# Designing a minibinder against a spore coat protein U domain

The starting design was an 85-residue helical minibinder, and its target was a spore coat protein U domain-containing protein from Methylovulum psychrotolerans. All structures and outcomes here were computed, not measured by experiment.

Target sequence: MKLTKHTVLFSALCLGLGISQSLLAGDFDYYQSTKSVPITTTDFSNTTNLGKVTVTCPEAGYLVAAGSAGILLTPKAGDTLGVVQGGISITLDNTAPYAADPNHYNSIVFNVTTHNSAIPSFIQRVDACTAGQTVNYRLVGWHEYAGDGSYAFQPRLVVQFFNNRI

Starting binder: SRMEQVRREASRSAAENPPDDESLARLLVKVYFLAKGKVDIGDAVYAAIEVFFEGHGDSPYAPPAHPIISGALRKANERVKELLQ

The two are predicted to dock like this:
Amino acid sequence: MKLTKHTVLFSALCLGLGISQSLLAGDFDYYQSTKSVPITTTDFSNTTNLGKVTVTCPEAGYLVAAGSAGILLTPKAGDTLGVVQGGISITLDNTAPYAADPNHYNSIVFNVTTHNSAIPSFIQRVDACTAGQTVNYRLVGWHEYAGDGSYAFQPRLVVQFFNNRI
Amino acid sequence: SRMEQVRREASRSAAENPPDDESLARLLVKVYFLAKGKVDIGDAVYAAIEVFFEGHGDSPYAPPAHPIISGALRKANERVKELLQ
Repeated sequence: MKLTKHTVLFSALCLGLGISQSLLAGDFDYYQSTKSVPITTTDFSNTTNLGKVTVTCPEAGYLVAAGSAGILLTPKAGDTLGVVQGGISITLDNTAPYAADPNHYNSIVFNVTTHNSAIPSFIQRVDACTAGQTVNYRLVGWHEYAGDGSYAFQPRLVVQFFNNRI
Repeated sequence: SRMEQVRREASRSAAENPPDDESLARLLVKVYFLAKGKVDIGDAVYAAIEVFFEGHGDSPYAPPAHPIISGALRKANERVKELLQ
């Protein structure tokens, strides 16, 4: 048996309109990239956008946001010390410049002279929400005293809703 | 060993100085010259950072360390370049 027009139409409606029925089925949403994203900012207070997920809570409950990327930090031109710093964060800032959230980040400090591959990095946060509340989650990256050729590989941000059931 | 000297210098610096970027920068300049030509400079610098923060009861991975490490790396790189001229 082949899929009917009703099956295809329903799927297209849910995807194309983002209706309340899809929001009930959309207790889960995500962002992902198969590309490397340059980390072009050098400031914890002015980070590079790596991805965004917006969710609306269908009822009172909790949002669990999980972010990940492979982080490669490259020494700044003229570096003499061979150590760099950077990281990722899940922030609620919706207007640039996006600051890293000091309560929801993961920092990387490493020796670039003995390290030549991306380091897997992961960060998670949990936030309470009320019925109808919309939350904008943003995965961000930064480096402090690293240089050109610093990247986030395959950044991903997943957000799941859980109701208040105990 | 040279790495033992690096760790001793970092421990002394932590005991004698506040946990700020100026103090860490001065330590990293000393560590650069202790390490140069003897051990991997990045290994020595990384170890010194860890010992410096441990000596203050802190972690280089905690939020307050970010601006300290960033400022120290910048200042130490600048000072090392000046001294090598």

The binder lay across several target strands and neighbouring loops. From helix 3, its Ile41, Val45 and Tyr46 rested on the target's Leu81, Val83, Val109 and Phe110, while its Asp40 and Asp43 hydrogen-bonded to the target's Asn111. Helix 4 ran from the target's Tyr105, past Gln85, Glu144 and Tyr145, to the loop around Thr80. Each variant was made from the best design so far, called the baseline.

Variant 1. As a result of changing isoleucine 69 to tyrosine and arginine 74 to tryptophan, much predicted affinity was lost. These helix 4 residues had lain against the target's Gln85 and Tyr145, respectively. The variant had no reliable pose, so crowding by either new ring is only a guess.

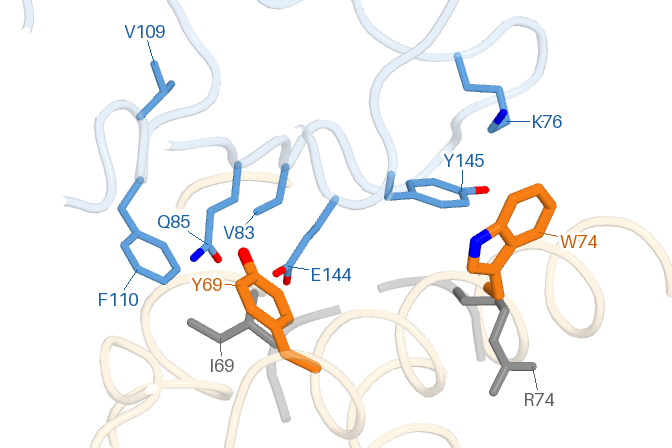
Isoleucine 69 to tyrosine and arginine 74 to tryptophan near the target's Gln85 and Tyr145, with old side chains gray, new ones orange and target residues blue. The close-ups each come from a single predicted structure, whose polar contacts are dashed; the text counts only contacts that most of the models share.

Variant 2. Glycine 42 to glutamine on the binder brought predicted binding below the baseline. In helix 3, the glycine had grazed the target's Leu81, Gly82, Val83, Asn111 and Thr113. With glutamine, the binder could not be placed confidently, suggesting little room for a side chain.

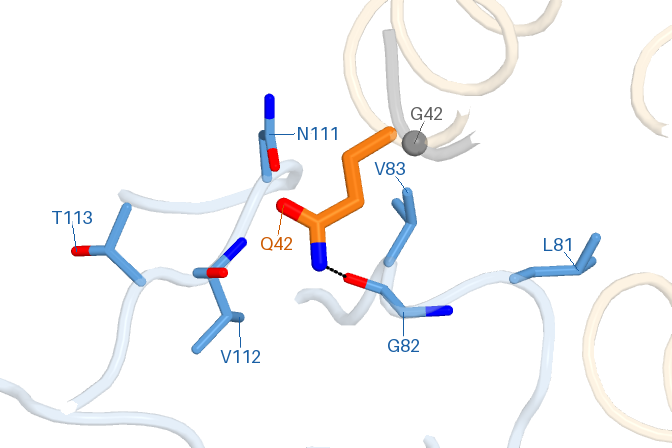
Glycine 42 to glutamine, with the target's Leu81, Gly82, Val83 and Asn111.

Variant 3. Changing proline 63 to phenylalanine, proline 67 to lysine and serine 70 to alanine was a gain for predicted binding, and all three were carried forward. In helix 4, Pro63 had rested only on the target's Tyr105. Phe63 also reached Phe44 and Pro102 and made a backbone hydrogen bond to Tyr105. Lys67 brushed the target's Glu144, and Ala70 lay against it as serine had. An aromatic ring suits that patch of rings, though no change was tested alone.

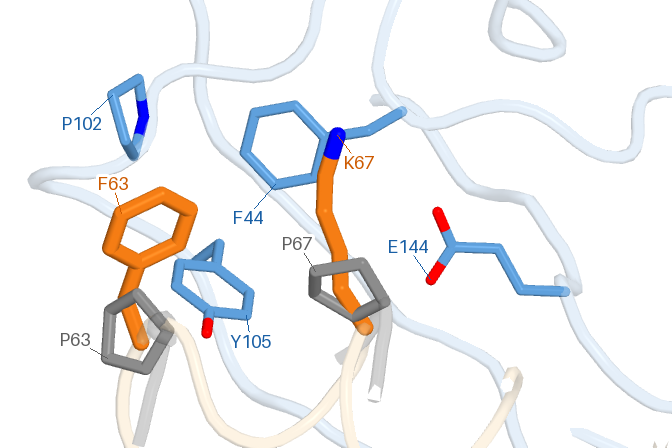
Proline 63 to phenylalanine and proline 67 to lysine, with the target's Phe44, Pro102, Tyr105 and Glu144.

Variant 4. Predicted affinity after changing glycine 42 to leucine and tyrosine 61 to phenylalanine stood far below the baseline. The binder's Tyr61, in a loop, had only skimmed the target's Ser107 and Val109. No dependable pose emerged. Crowding at position 42 would fit variant 2, but the lost hydroxyl may also have mattered.

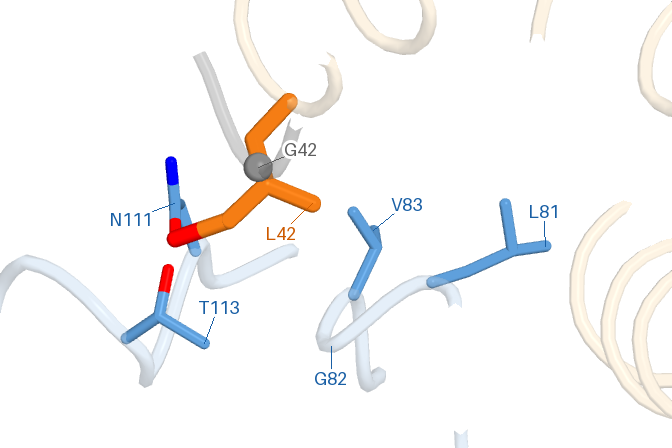
Glycine 42 to leucine, with the target's Leu81, Val83 and Asn111.

Variant 5. As a result of changing alanine 70 to isoleucine, predicted affinity fell sharply. Alanine had sat against the target's Glu144, whereas the variant found no convincing pose. A branched side chain was probably too large for this spot.

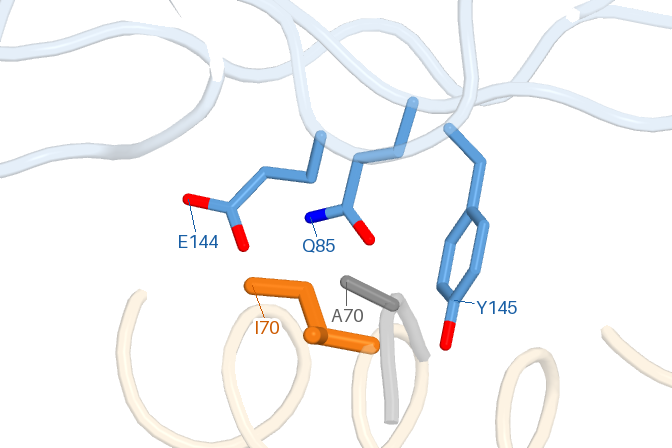
Alanine 70 to isoleucine, with the target's Gln85, Glu144 and Tyr145.

Variant 6. Lysine 67 to tryptophan and valine 80 to alanine on the binder took predicted binding well below the baseline. Trp67 traded lysine's light touch on the target's Glu144 for contact with Phe44. Ala80, farther along helix 4, scarcely reached the target's Thr80, where valine had packed. Losing either that packing or a positive charge near the glutamate may have outweighed the new aromatic contact.

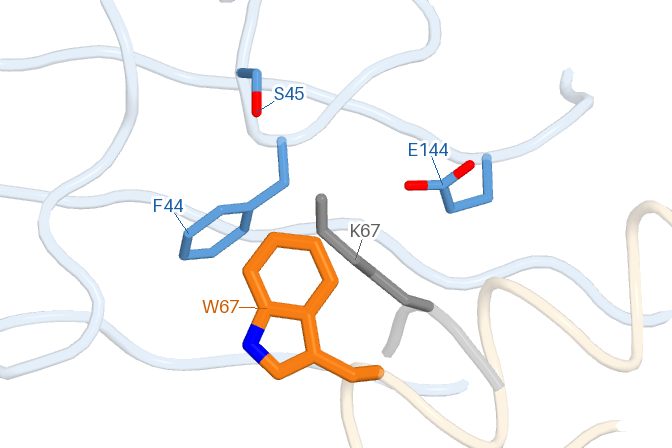
Lysine 67 to tryptophan, with the target's Phe44 and Glu144.

Variant 7. Changing proline 64 to glycine, lysine 67 to glutamine and leucine 73 to methionine was a loss for predicted binding. Gly64 made a backbone hydrogen bond to the target's Tyr105, which proline had only grazed, and Gln67 made no lasting contact. Met73 kept leucine's target partners, Leu81, Val83 and Tyr145. The binder's Phe63 left the target's Phe44, perhaps because glycine loosened the start of helix 4.

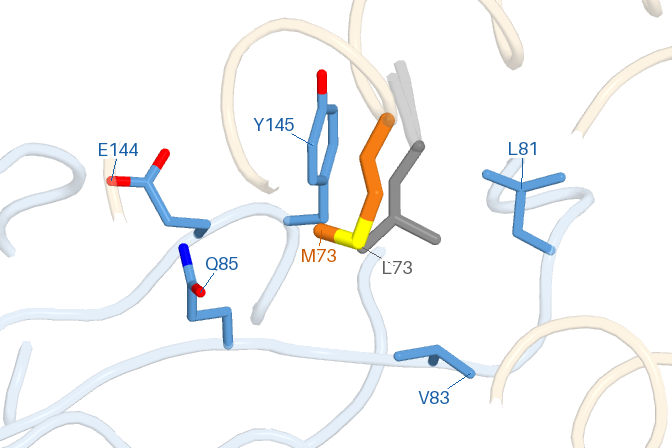
Leucine 73 to methionine, with the target's Leu81, Val83 and Tyr145.

Variant 8. Predicted affinity after changing valine 45 to alanine stood far below the baseline. Valine had packed from helix 3 onto the target's Leu81 and Val83, while alanine only just reached Val83. The binder's Leu73 also lost the target's Leu81. Removing two methyl groups probably left this hydrophobic cluster underfilled.

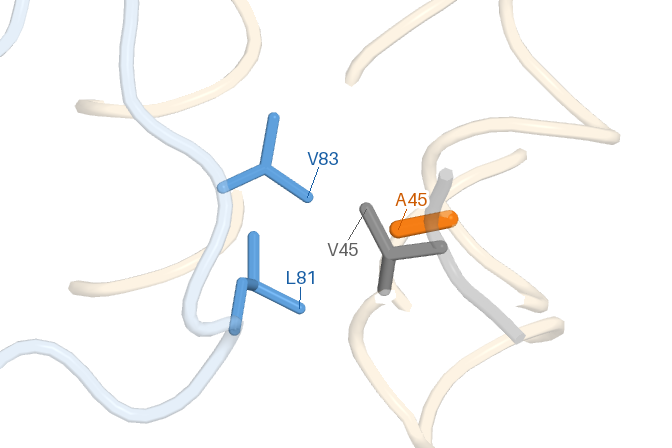
Valine 45 to alanine, with the target's Leu81 and Val83.

Variant 9. As a result of changing alanine 70 to glycine, leucine 73 to methionine and arginine 74 to isoleucine, predicted affinity was lost. Gly70 gave up close contact with the target's Glu144, and Met73 again kept leucine's partners. Ile74 still met the target's Tyr145 and removed a like charge near Lys76, but lacked arginine's hydrogen bond to the Glu144 backbone. Either lost contact could have contributed.

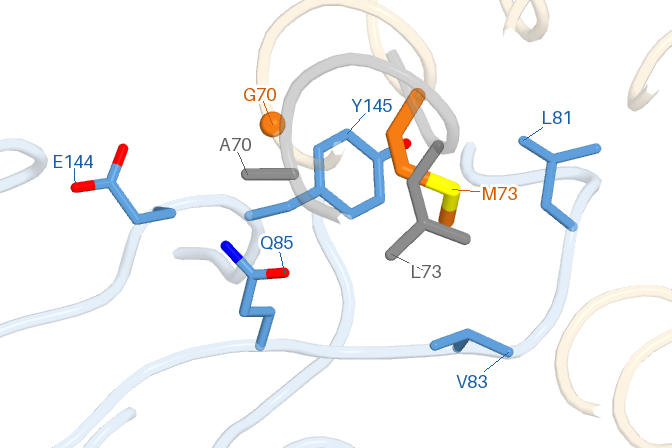
Leucine 73 to methionine and alanine 70 to glycine, with the target's Val83, Glu144 and Tyr145.

Variant 10. Isoleucine 69 to glutamate, leucine 73 to glycine and arginine 74 to asparagine on the binder sent predicted binding far below the baseline. No trustworthy pose remained. The changes stripped much of the nonpolar surface that helix 4 had laid on the target's Gln85, Leu81, Val83 and Tyr145, which is a plausible cause.

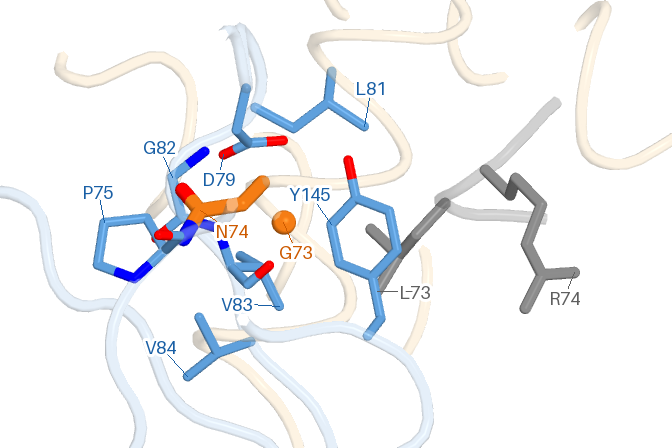
Leucine 73 to glycine and arginine 74 to asparagine, overlaid on the earlier pose, with the target's Leu81, Val83 and Tyr145.

Variant 11. Changing tyrosine 32 to alanine and phenylalanine 63 to tyrosine was a loss for predicted binding. Tyr63 kept all of phenylalanine's contacts. In helix 2, Ala32 lost tyrosine's packing on the target's Thr80 and merely brushed Leu81, and the binder's Val80 also left Thr80. This points toward position 32, although a cost from the added hydroxyl at 63 cannot be excluded.

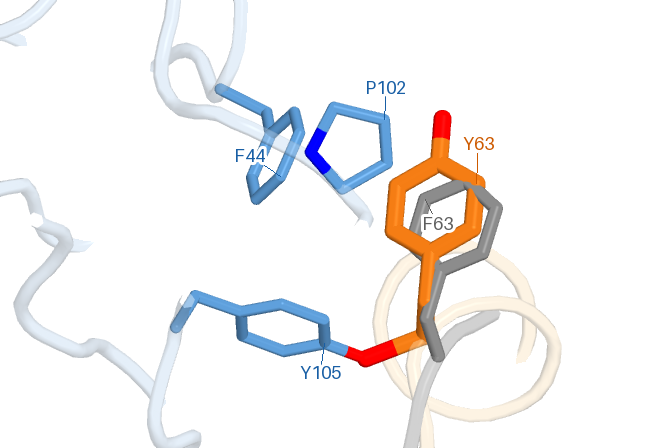
Phenylalanine 63 to tyrosine, with the target's Phe44, Pro102 and Tyr105.

Variant 12. Predicted affinity after changing glycine 42 to leucine and lysine 81 to serine stood far below the baseline. The binder's Lys81 had hydrogen-bonded to the backbone of the target's Gly78, probably beyond serine's reach. As with the earlier replacements of Gly42, the pose was uncertain, again suggesting a tight fit there.

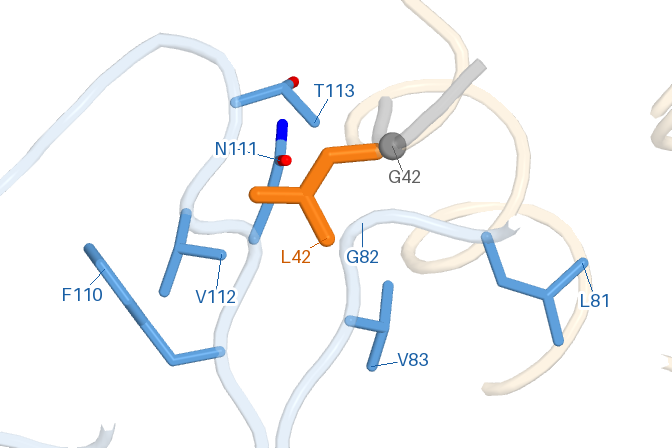
Glycine 42 to leucine, overlaid on the earlier pose, with the target's Leu81, Gly82 and Asn111.

Variant 13. As a result of changing lysine 67 to arginine, predicted affinity was neither gained nor lost, and lysine stayed. Both side chains only skimmed the target's Glu144, so the two positive residues seemed interchangeable at this edge.

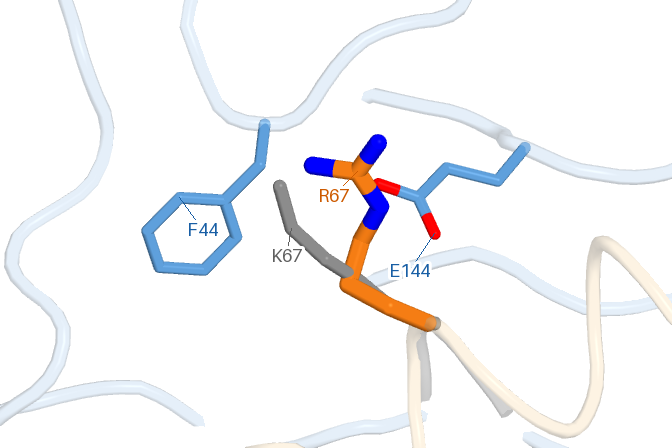
Lysine 67 to arginine, with the target's Phe44 and Glu144.

Variant 14. Proline 60 to isoleucine on the binder raised predicted binding, giving a new baseline. In the loop before helix 4, proline had lightly touched the target's Ser107 and Val109, and isoleucine touched only Ser107. The binder's Lys81 shifted its packing from the target's Gly78 to Thr80. These contacts do not explain the gain.

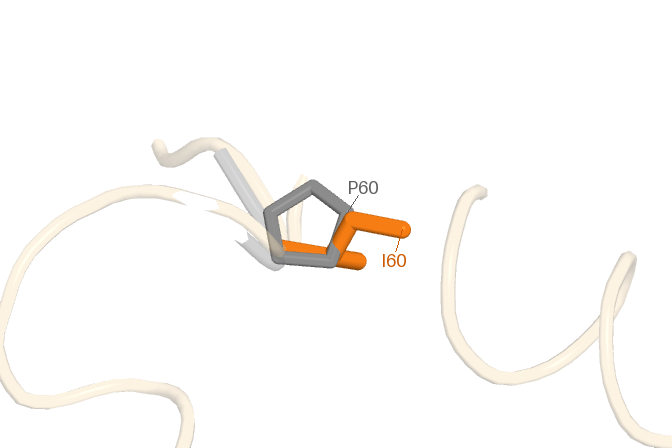
Proline 60 to isoleucine, with no target residue near enough to be drawn.

Variant 15. Changing aspartate 40 to leucine and tyrosine 46 to tryptophan was a large loss for predicted binding. From the loop before helix 3, Asp40 had hydrogen-bonded to the target's Asn111 and Thr113. Leucine's side chain cannot make such bonds, and it only grazed Thr114. Trp46 lay on the target's Val109 as tyrosine had, so the missing bonds are the likelier cause.

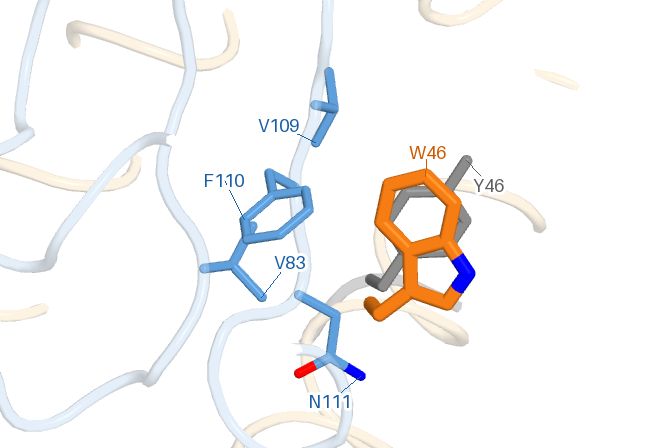
Tyrosine 46 to tryptophan, with the target's Val109 and Phe110.

Variant 16. Predicted affinity after changing aspartate 40 to serine, alanine 70 to phenylalanine and alanine 76 to glycine stood far below the baseline. Ser40 kept the bond to the target's Thr113 but lost Asn111. Phe70 still met the target's Glu144, and Gly76, like alanine, hardly touched Leu81. The lost bond, bulk at 70 or a less stable helix 4 could each have been responsible.

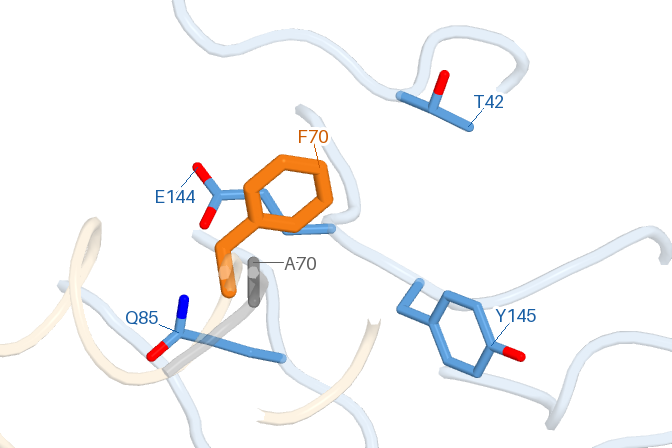
Alanine 70 to phenylalanine, with the target's Gln85, Glu144 and Tyr145.

Variant 17. As a result of changing tyrosine 32 to methionine, tyrosine 46 to histidine and isoleucine 69 to leucine, much predicted affinity was lost. Met32 lay on the target's Leu81 instead of Thr80. His46 added a hydrogen bond to the target's Val109 backbone, and Leu69 reached Val109 as well as Gln85. However, the binder's Leu73 and Lys81 came away from the target's Leu81 and Thr80, respectively, suggesting a poorer fit along that loop.

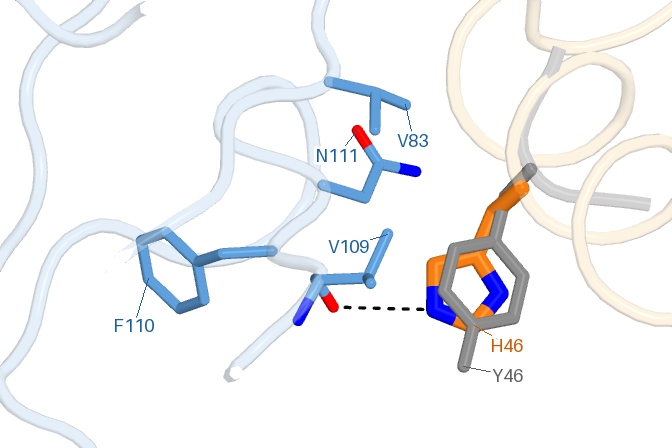
Tyrosine 46 to histidine, with the target's Val109 and Phe110.

Variant 18. Methionine 3 to isoleucine and histidine 66 to arginine on the binder lifted predicted binding above the baseline, and both were kept. Position 3, in helix 1, made no steady contact before or after. In helix 4, His66 had touched the target's Phe44 and hydrogen-bonded to Tyr105. Arg66 left Tyr105 but kept Phe44, made a backbone hydrogen bond with Gln85 and formed a salt bridge with Glu144. That charge pairing is the likely benefit, though it was not isolated.

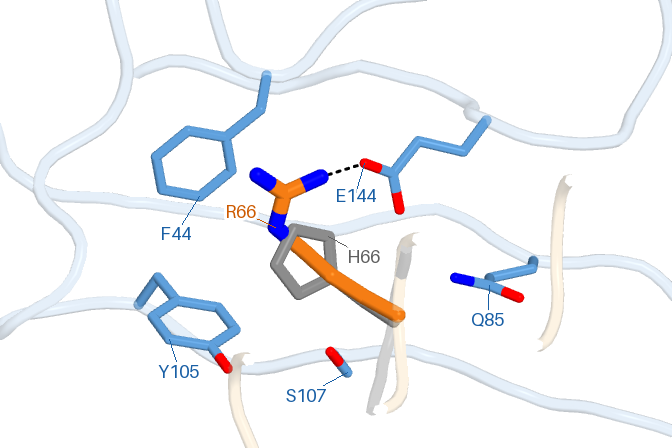
Histidine 66 to arginine, with the target's Phe44, Gln85, Tyr105 and Glu144.

Variant 18 was the best design overall, with a confidently modelled interface and predicted binding far above the start. It carried Ile3, Ile60, Phe63, Arg66, Lys67 and Ala70.

Final binder: SRIEQVRREASRSAAENPPDDESLARLLVKVYFLAKGKVDIGDAVYAAIEVFFEGHGDSIYAFPARKIIAGALRKANERVKELLQ

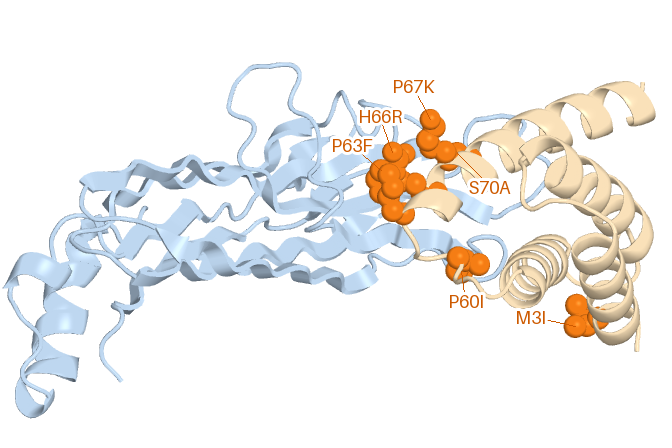
The final complex, with the target pale blue, the binder pale orange and side chains that differ from the start as orange spheres.

For this target, the predictions favor a well-filled hydrophobic centre, with the binder's Ile41, Val45 and Leu73 on the target's Leu81 and Val83. Beside it, they favor small binder residues: glycine at 42 and alanine at 70. Single changes support Gly42, Val45 and Ala70, as well as the unexplained benefit of Ile60.

More tentatively, since the evidence came from combined changes, they favor phenylalanine at 63 against the target's Phe44, Pro102 and Tyr105, arginine at 66 for its Glu144, and aspartate at 40 for its Asn111 and Thr113. They also favor keeping the binder's Tyr32 and Val80 on the target's Thr80, Tyr46 on Val109, Ile69 on Gln85 and Arg74 on Tyr145, with lysine or arginine at 67. The predictions argue against adding bulk at 42 or 70, trimming the hydrophobic centre, or giving up the hydrogen bonds of Asp40.